A nanobody against a dephospho-CoA kinase

A lone phenylalanine stands out among the leucines and isoleucines of this binding site, a greasy patch rimmed by charged side chains. It belongs to the target, the GTP-dependent dephospho-CoA kinase of Vulcanisaeta. The binder was a nanobody of 113 residues, numbered sequentially along its chain.

Target sequence: MYVLVSKWARSMMAWPLGIAISKEAPDSIIRVRSEYGNSFLITVGDVVTMNTIRYWRVPDLAFMDLKTRRTIGMGGVETVGFDRVINIVNKPATLSIEVINAVRDAMRDAVNGIHVLIQVDGEEDLLAIPAVLLAPRGSLVLYGLYTGYLIAIPITDEYKLAMLKLFSMMKPANA

Starting nanobody: QVQLQESGGGLVQPGGSLRLSCAASGTDIRSDVLGWYRQAPGKERELVASIIFDDIELYAESVEGRFTISRDNVKNTLYLQMNSLKPEDTAMYYCRDFLRDSWGQGTQVTVSS

In silico complex, binder last:
Amino acid sequence: MYVLVSKWARSMMAWPLGIAISKEAPDSIIRVRSEYGNSFLITVGDVVTMNTIRYWRVPDLAFMDLKTRRTIGMGGVETVGFDRVINIVNKPATLSIEVINAVRDAMRDAVNGIHVLIQVDGEEDLLAIPAVLLAPRGSLVLYGLYTGYLIAIPITDEYKLAMLKLFSMMKPANA
Amino acid sequence: QVQLQESGGGLVQPGGSLRLSCAASGTDIRSDVLGWYRQAPGKERELVASIIFDDIELYAESVEGRFTISRDNVKNTLYLQMNSLKPEDTAMYYCRDFLRDSWGQGTQVTVSS
């Protein structure tokens, strides 16, 4: 079964959820590192993930677009320090139960010290929803907006509740 | 189809306790996202508590420390333990399955002196 992401819910996701940092890399990453250096780290998006690896460290869990990033590390994923790479399909404008479960399993591995990269065929931005909901309290989620801002989400119950409210606006779809 | 049936509402004095139940069928509550909502007269329905898959529990600020969400996997039933009840907790309480957008019929909780 699939959970359909409505156009309205997608418009709400274009608003920054979290702390917007208007500086460019490397300064944006350095600022976040200085404040959250010990946090469990999750990145969503190609540019954010690559900048984080370059200027900070390998995230514990990362989400990247499968179709655009054969060039990460120039020799494949192993050169960027991830221990496990998982490929998933996430149809545009949806979140499936299968995808949510895959994120849950990957999160459990990452919490146990396995650096996991999820490569998404489809929309990787939508995986921020399960990433925030499922991340341990005290984690940090980083993602980028189309406006150029880096968004940092320190994972608290308030951010999880906000994300759950956003998720509740999605309509279920039958397969 | 998922079906949800709430029970356990009633009239209680301020400071009292109630335990709401939501019996679920058509879903395994261990592999689901479930929650409790409430709606007071003239107000919008609001989230009270949620349990996400394993044991990730979330609470609205207004009930944190007083309400506890839990489940019984054998009975496939979701619970809301409500302690230290206040008149502002008076509402119809609904169980929701988030993944299937299914709602129960509701159970009334009335807190009055």

All structures and effects on binding described here were computed, and none has been tested by experiment.

In the starting model, the nanobody's CDR3 lay against that phenylalanine, F167, and the nearby target residues L164 and S168. CDR2 covered the target's L133 and L134 and reached its R104 and R108. Each trial altered the best design so far, called the parent, and was compared with it. Changes always refer to nanobody residues.

Trial 1. D54->E lengthened a CDR2 acid that formed salt bridges with the target's R104 and R108. Binding was predicted to stay about the same, and the parent was retained. E54 made no steady contact with the target, which suggests that these bridges contributed little overall. Exposed ion pairs often do, because water competes for both partners.

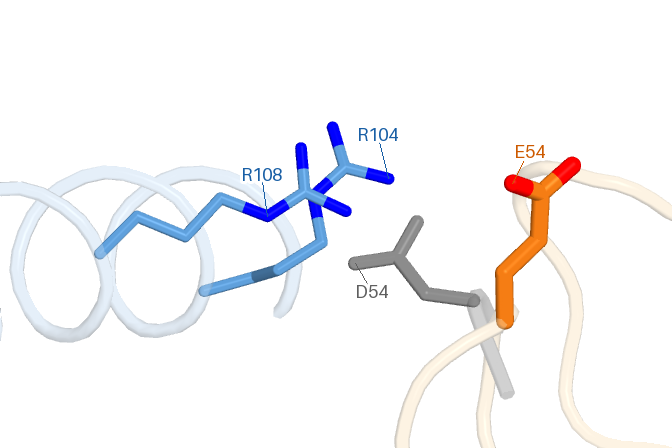
D54->E beside the target's R104 and R108, with the old side chain gray, the new one orange and target residues blue. Here and below, any dashes link polar atoms that lie close in one sampled model; only those that persist from model to model count as bonds in the text.

Trial 2. Two CDR2 changes came together: D54->P, at the acid paired with those arginines, and I56->F, at a residue resting on the target's L134. The variant was expected to be a much weaker binder and was dropped. It could not be placed reliably on the target. Proline may have distorted the loop, or the ring may have crowded it.

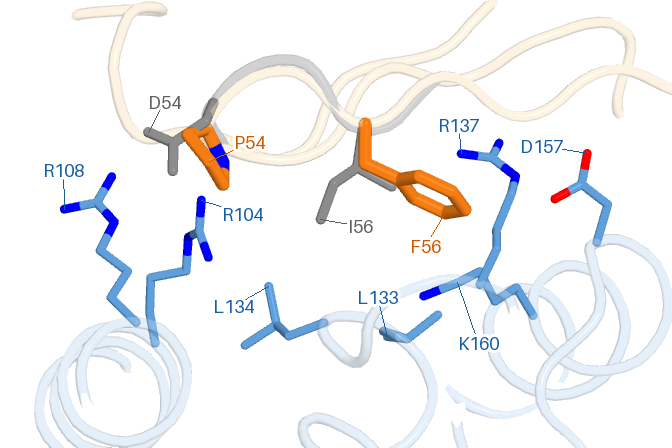
D54->P and I56->F near the target's R104, R108, L133 and L134.

Trial 3. R30->S shortened a CDR1 residue that had no consistent partner on the target. Predicted binding hardly moved, so the parent stayed. S30 was also out of contact, although its neighbor S31 gained a hydrogen bond to the target's R104. The long arginine side chain was apparently dispensable here.

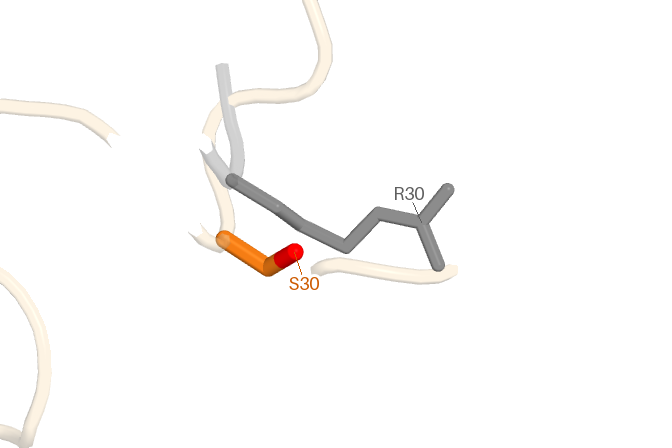
R30->S, with no target residue close enough to be drawn.

Trial 4. This trial combined D54->N and E57->D in CDR2 with L99->R in CDR3. D54 had paired with the target's R104 and R108, E57 had made a backbone hydrogen bond to R137, and L99 had leaned on F167. Together the changes were predicted to weaken binding, and they were discarded. The nanobody docked differently, with N54 and D57 out of steady contact. R99 hydrogen-bonded to the backbone of the target's S168 and M170 and lay against P172. Trading hydrophobic contact with F167 for a charge may have been costly, though no change was isolated.

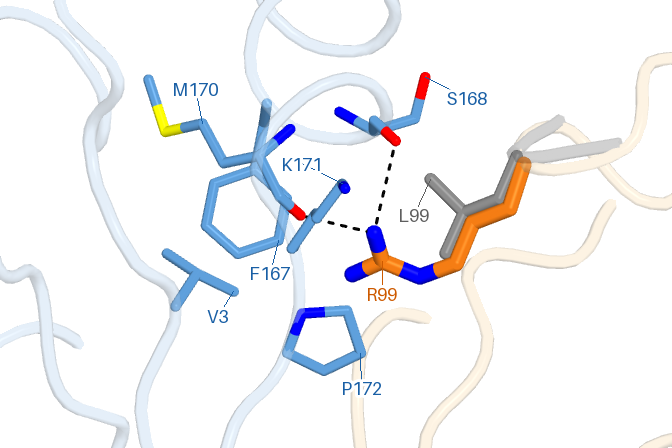
L99->R with the target's F167, S168, M170 and P172.

Trial 5. I56->Y in CDR2 was joined by L99->K and R100->I in CDR3. The old residues had respectively covered the target's L134, pressed against F167, and grazed M1 and P172. A large weakening of binding was predicted, leaving the parent in place. No dependable complex emerged. A bulky ring at 56 and a positive charge at 99 had each appeared in an earlier setback, making both plausible causes.

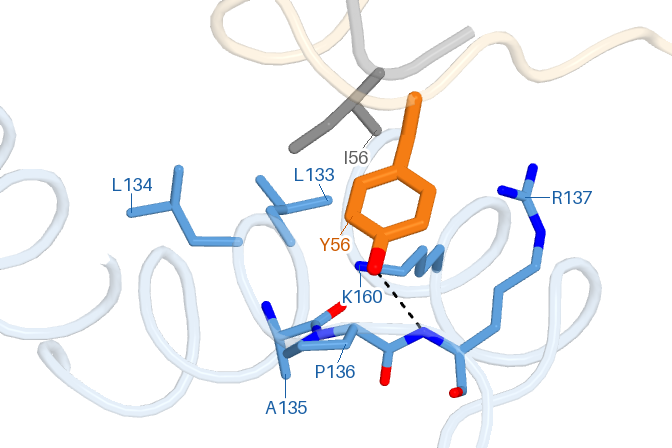
I56->Y near the target's L133, L134, R137 and K160.

Trial 6. I52->V removed one carbon from a CDR2 side chain packed against the target's L133. The variant was expected to bind about as well as the parent and was not adopted. V52 only brushed L133, but the nanobody's V33 now packed on F167 and its D55 formed a salt bridge with R108. These gains may have offset the looser fit.

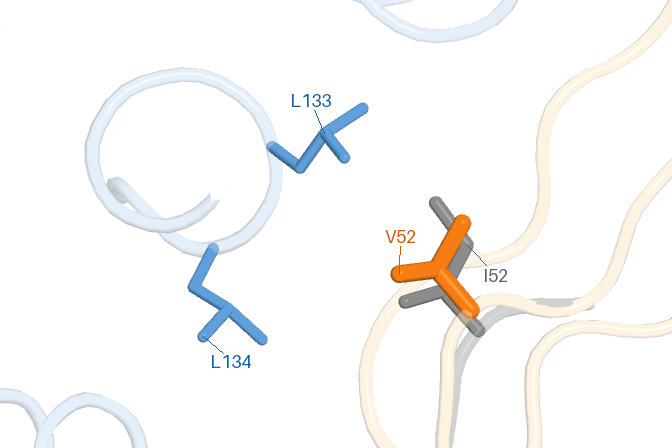
I52->V beside the target's L133 and L134.

Trial 7. V33->I added one carbon to a CDR1 residue that just reached the target's L164. This change was predicted to strengthen binding, and the variant became the parent. I33 lightly touched both L164 and F167. The larger side chain may have filled space over the hydrophobic patch, but such faint contacts do not fully explain the gain.

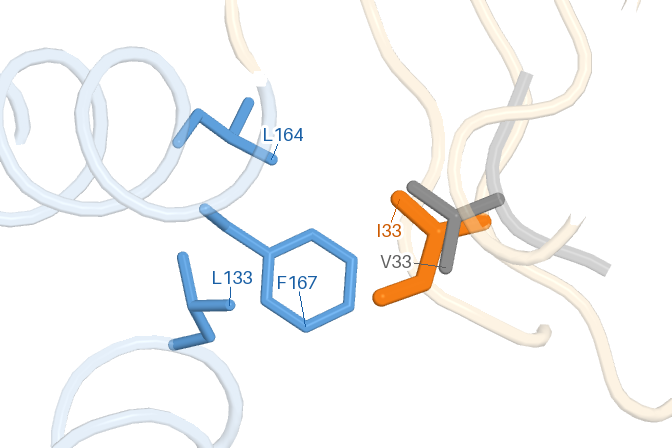
V33->I with the target's L133, L164 and F167.

Trial 8. D55->G removed a CDR2 side chain that, in the current parent, formed a salt bridge with the target's R108. The result was expected to be a far weaker binder and was set aside. G55 had no lasting contact with the target. Losing the charge pair may have mattered, as may the flexibility that glycine brings to a loop. Either way, neighboring acids need not be equally important.

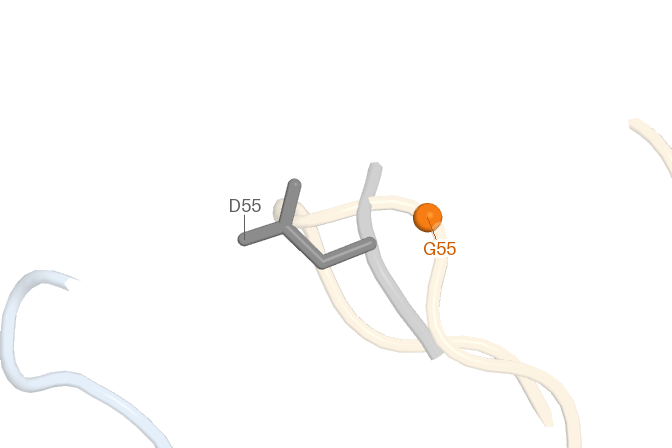
D55->G, with no target residue near enough to be shown.

Trial 9. S31->I in CDR1 accompanied I52->P and L58->Y in CDR2. S31 had skimmed the target's R104, I52 had sat on L133, and L58 had nestled against D157, K160 and L161. The combination was predicted to weaken binding sharply, so the parent was kept. The model gave no trustworthy placement. Proline could have disturbed the start of CDR2, and tyrosine could have been too large for the leucine's niche, but their effects cannot be separated.

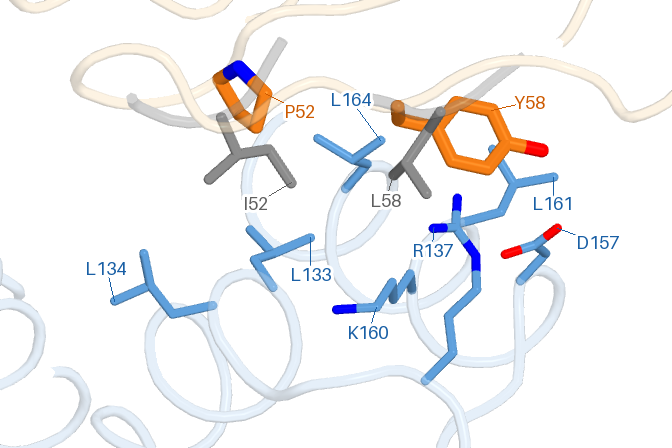
I52->P and L58->Y near the target's L133, D157, K160 and L161.

Trial 10. S31->E in CDR1 came with F98->I and L99->F in CDR3. S31 had been at the fringe of the target's R104, F98 had covered L164, F167 and S168, and L99 had lain against I97 and F167. This variant was expected to be a stronger binder, and all three changes were carried forward. I98 kept the same partners, while E31 lightly touched I97, N101 and R104. F99 spread across the target's M1, Y2, V3, S96, I97, I100 and F167. Elsewhere, the nanobody's I33 settled onto F167, F53 exchanged L134 for N101, and D55 gained a salt bridge with R104. A ring filling a largely nonpolar hollow is an attractive explanation, although L99->F was never tried alone.

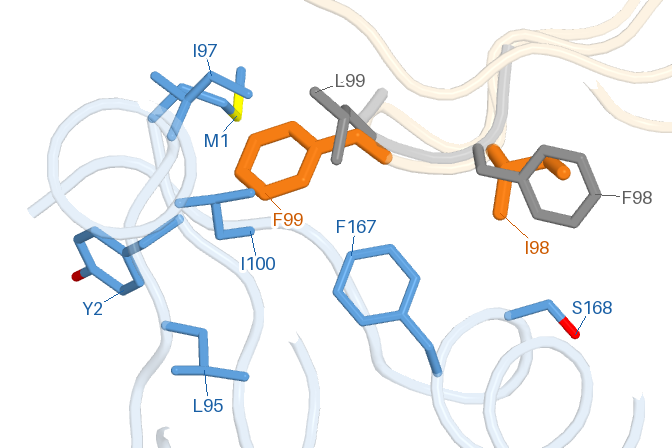
F98->I and L99->F among the target's M1, Y2, I97, I100, F167 and S168.

Trial 11. S50->M altered a CDR2 residue in slight contact with the target's L164, and R100->P altered a CDR3 residue packed against M1. The pair was predicted to weaken binding greatly and went no further. No convincing bound arrangement was found. Methionine may have lacked room where serine fitted, or proline may have bent CDR3 right beside F99.

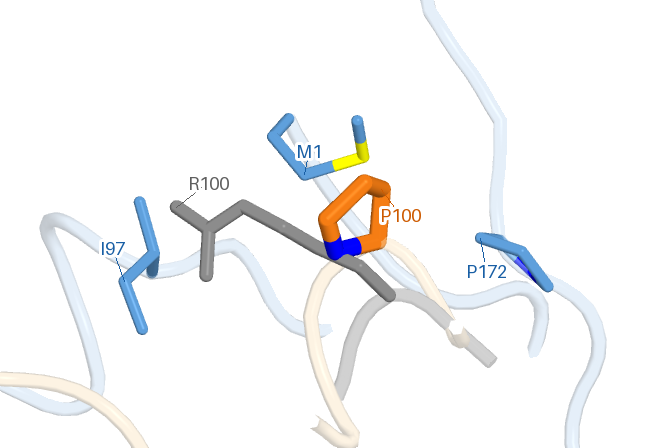
R100->P near the target's M1, I97 and P172.

Trial 12. D54->E was tried on the newer parent, where D54 still bridged to the target's R104 and R108. Again the predicted binding was essentially unchanged, and the parent stood. E54 merely grazed R108, while the nanobody's F53 shifted from N101 back to L134. The repeat supported the inference that the salt bridges at 54 were expendable.

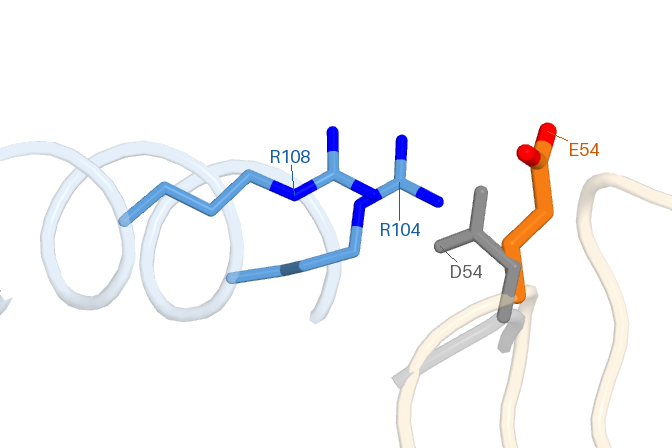
D54->E alongside the target's R104 and R108.

Trial 13. R96->I replaced a CDR3 arginine that hydrogen-bonded to the backbone of the target's S168. The variant was expected to be a much weaker binder and was not kept. Its position on the target was uncertain. Isoleucine lacks both the reach and the hydrogen-bond donors of arginine, so the change probably removed an anchor, though it may also have unsettled the base of CDR3.

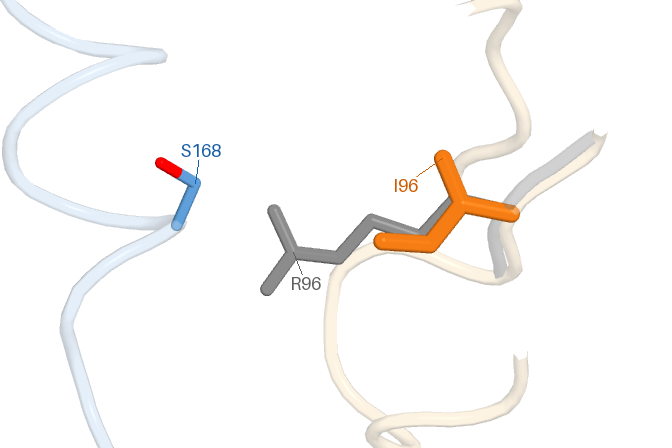
R96->I next to the target's S168.

Trial 14. F53->M and Y59->H were made in CDR2. F53 had rested on the target's I100, N101 and R104, whereas Y59 had scarcely met L161. The pair was predicted to strengthen binding and gave the new parent. H59 remained peripheral. M53 packed against I97, I100, R104 and L134 and made a backbone hydrogen bond with R104. The nanobody's E31 gained packing on N101 and its I56 on L134, while D54 lost both salt bridges and D55 lost the one to R104. Flexible methionine may have fitted this uneven surface better than a rigid ring, though H59 could also have contributed.

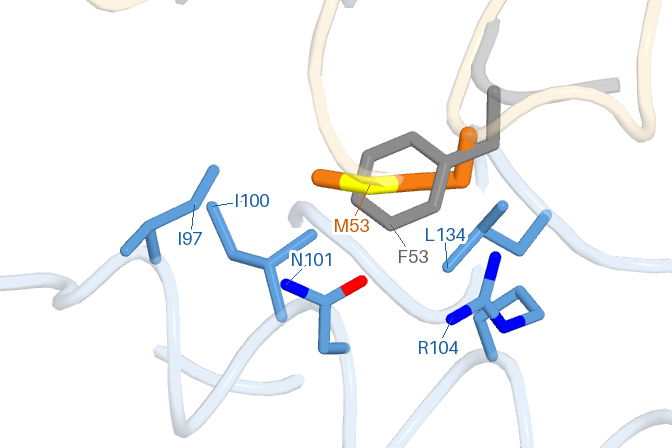
F53->M among the target's I97, I100, N101, R104 and L134.

Trial 15. I33->A in CDR1, L58->F in CDR2 and R96->L in CDR3 were combined. I33 had packed against the target's F167, L58 against D157, K160 and L161, and R96 had bonded to the S168 backbone. Binding was predicted to be far weaker, and the parent remained. No reliable complex was obtained. Given trial 13, losing R96 may have been enough, but the smaller residue at 33 and the ring at 58 could have added to the cost.

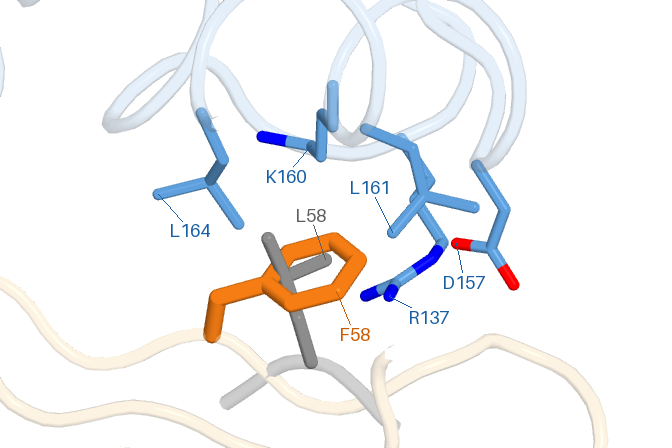
L58->F near the target's D157, K160, L161 and L164.

The best design came from trial 14 and carried S31->E, V33->I, F53->M, Y59->H, F98->I and L99->F. It was expected to be a much stronger binder than the starting nanobody, and its interface was modeled with confidence.

Final nanobody: QVQLQESGGGLVQPGGSLRLSCAASGTDIREDILGWYRQAPGKERELVASIIMDDIELHAESVEGRFTISRDNVKNTLYLQMNSLKPEDTAMYYCRDIFRDSWGQGTQVTVSS

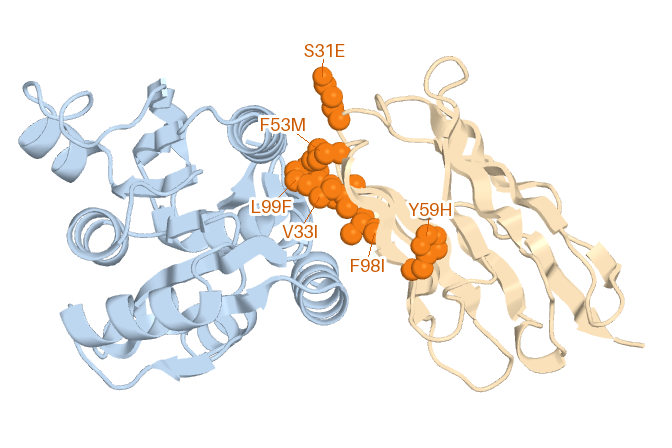
The whole final complex, with the target pale blue, the nanobody pale orange and side chains that differ from the start as orange spheres.

For this target, the predictions favor a close hydrophobic fit at the center of the site. Around the target's F167, that means isoleucine at nanobody position 33, a nonpolar residue at 98, and phenylalanine at 99 reaching toward Y2, V3 and I97. Over the target's I100, L133, L134 and L161, it means aliphatic side chains at nanobody positions 52, 56 and 58, with methionine at 53. Only position 33 among these improved in an isolated change.

Two polar residues appear worth keeping: the nanobody's R96, bonded to the target's S168 backbone, and its D55, paired with R108. By contrast, serine was tolerated at 30 and glutamate at 54. The predictions argue most directly against isoleucine at 96 and glycine at 55. More tentatively, since they appeared only alongside other changes, they disfavor aromatic rings at 56 or 58, a positive charge at 99, and proline at 52, 54 or 100.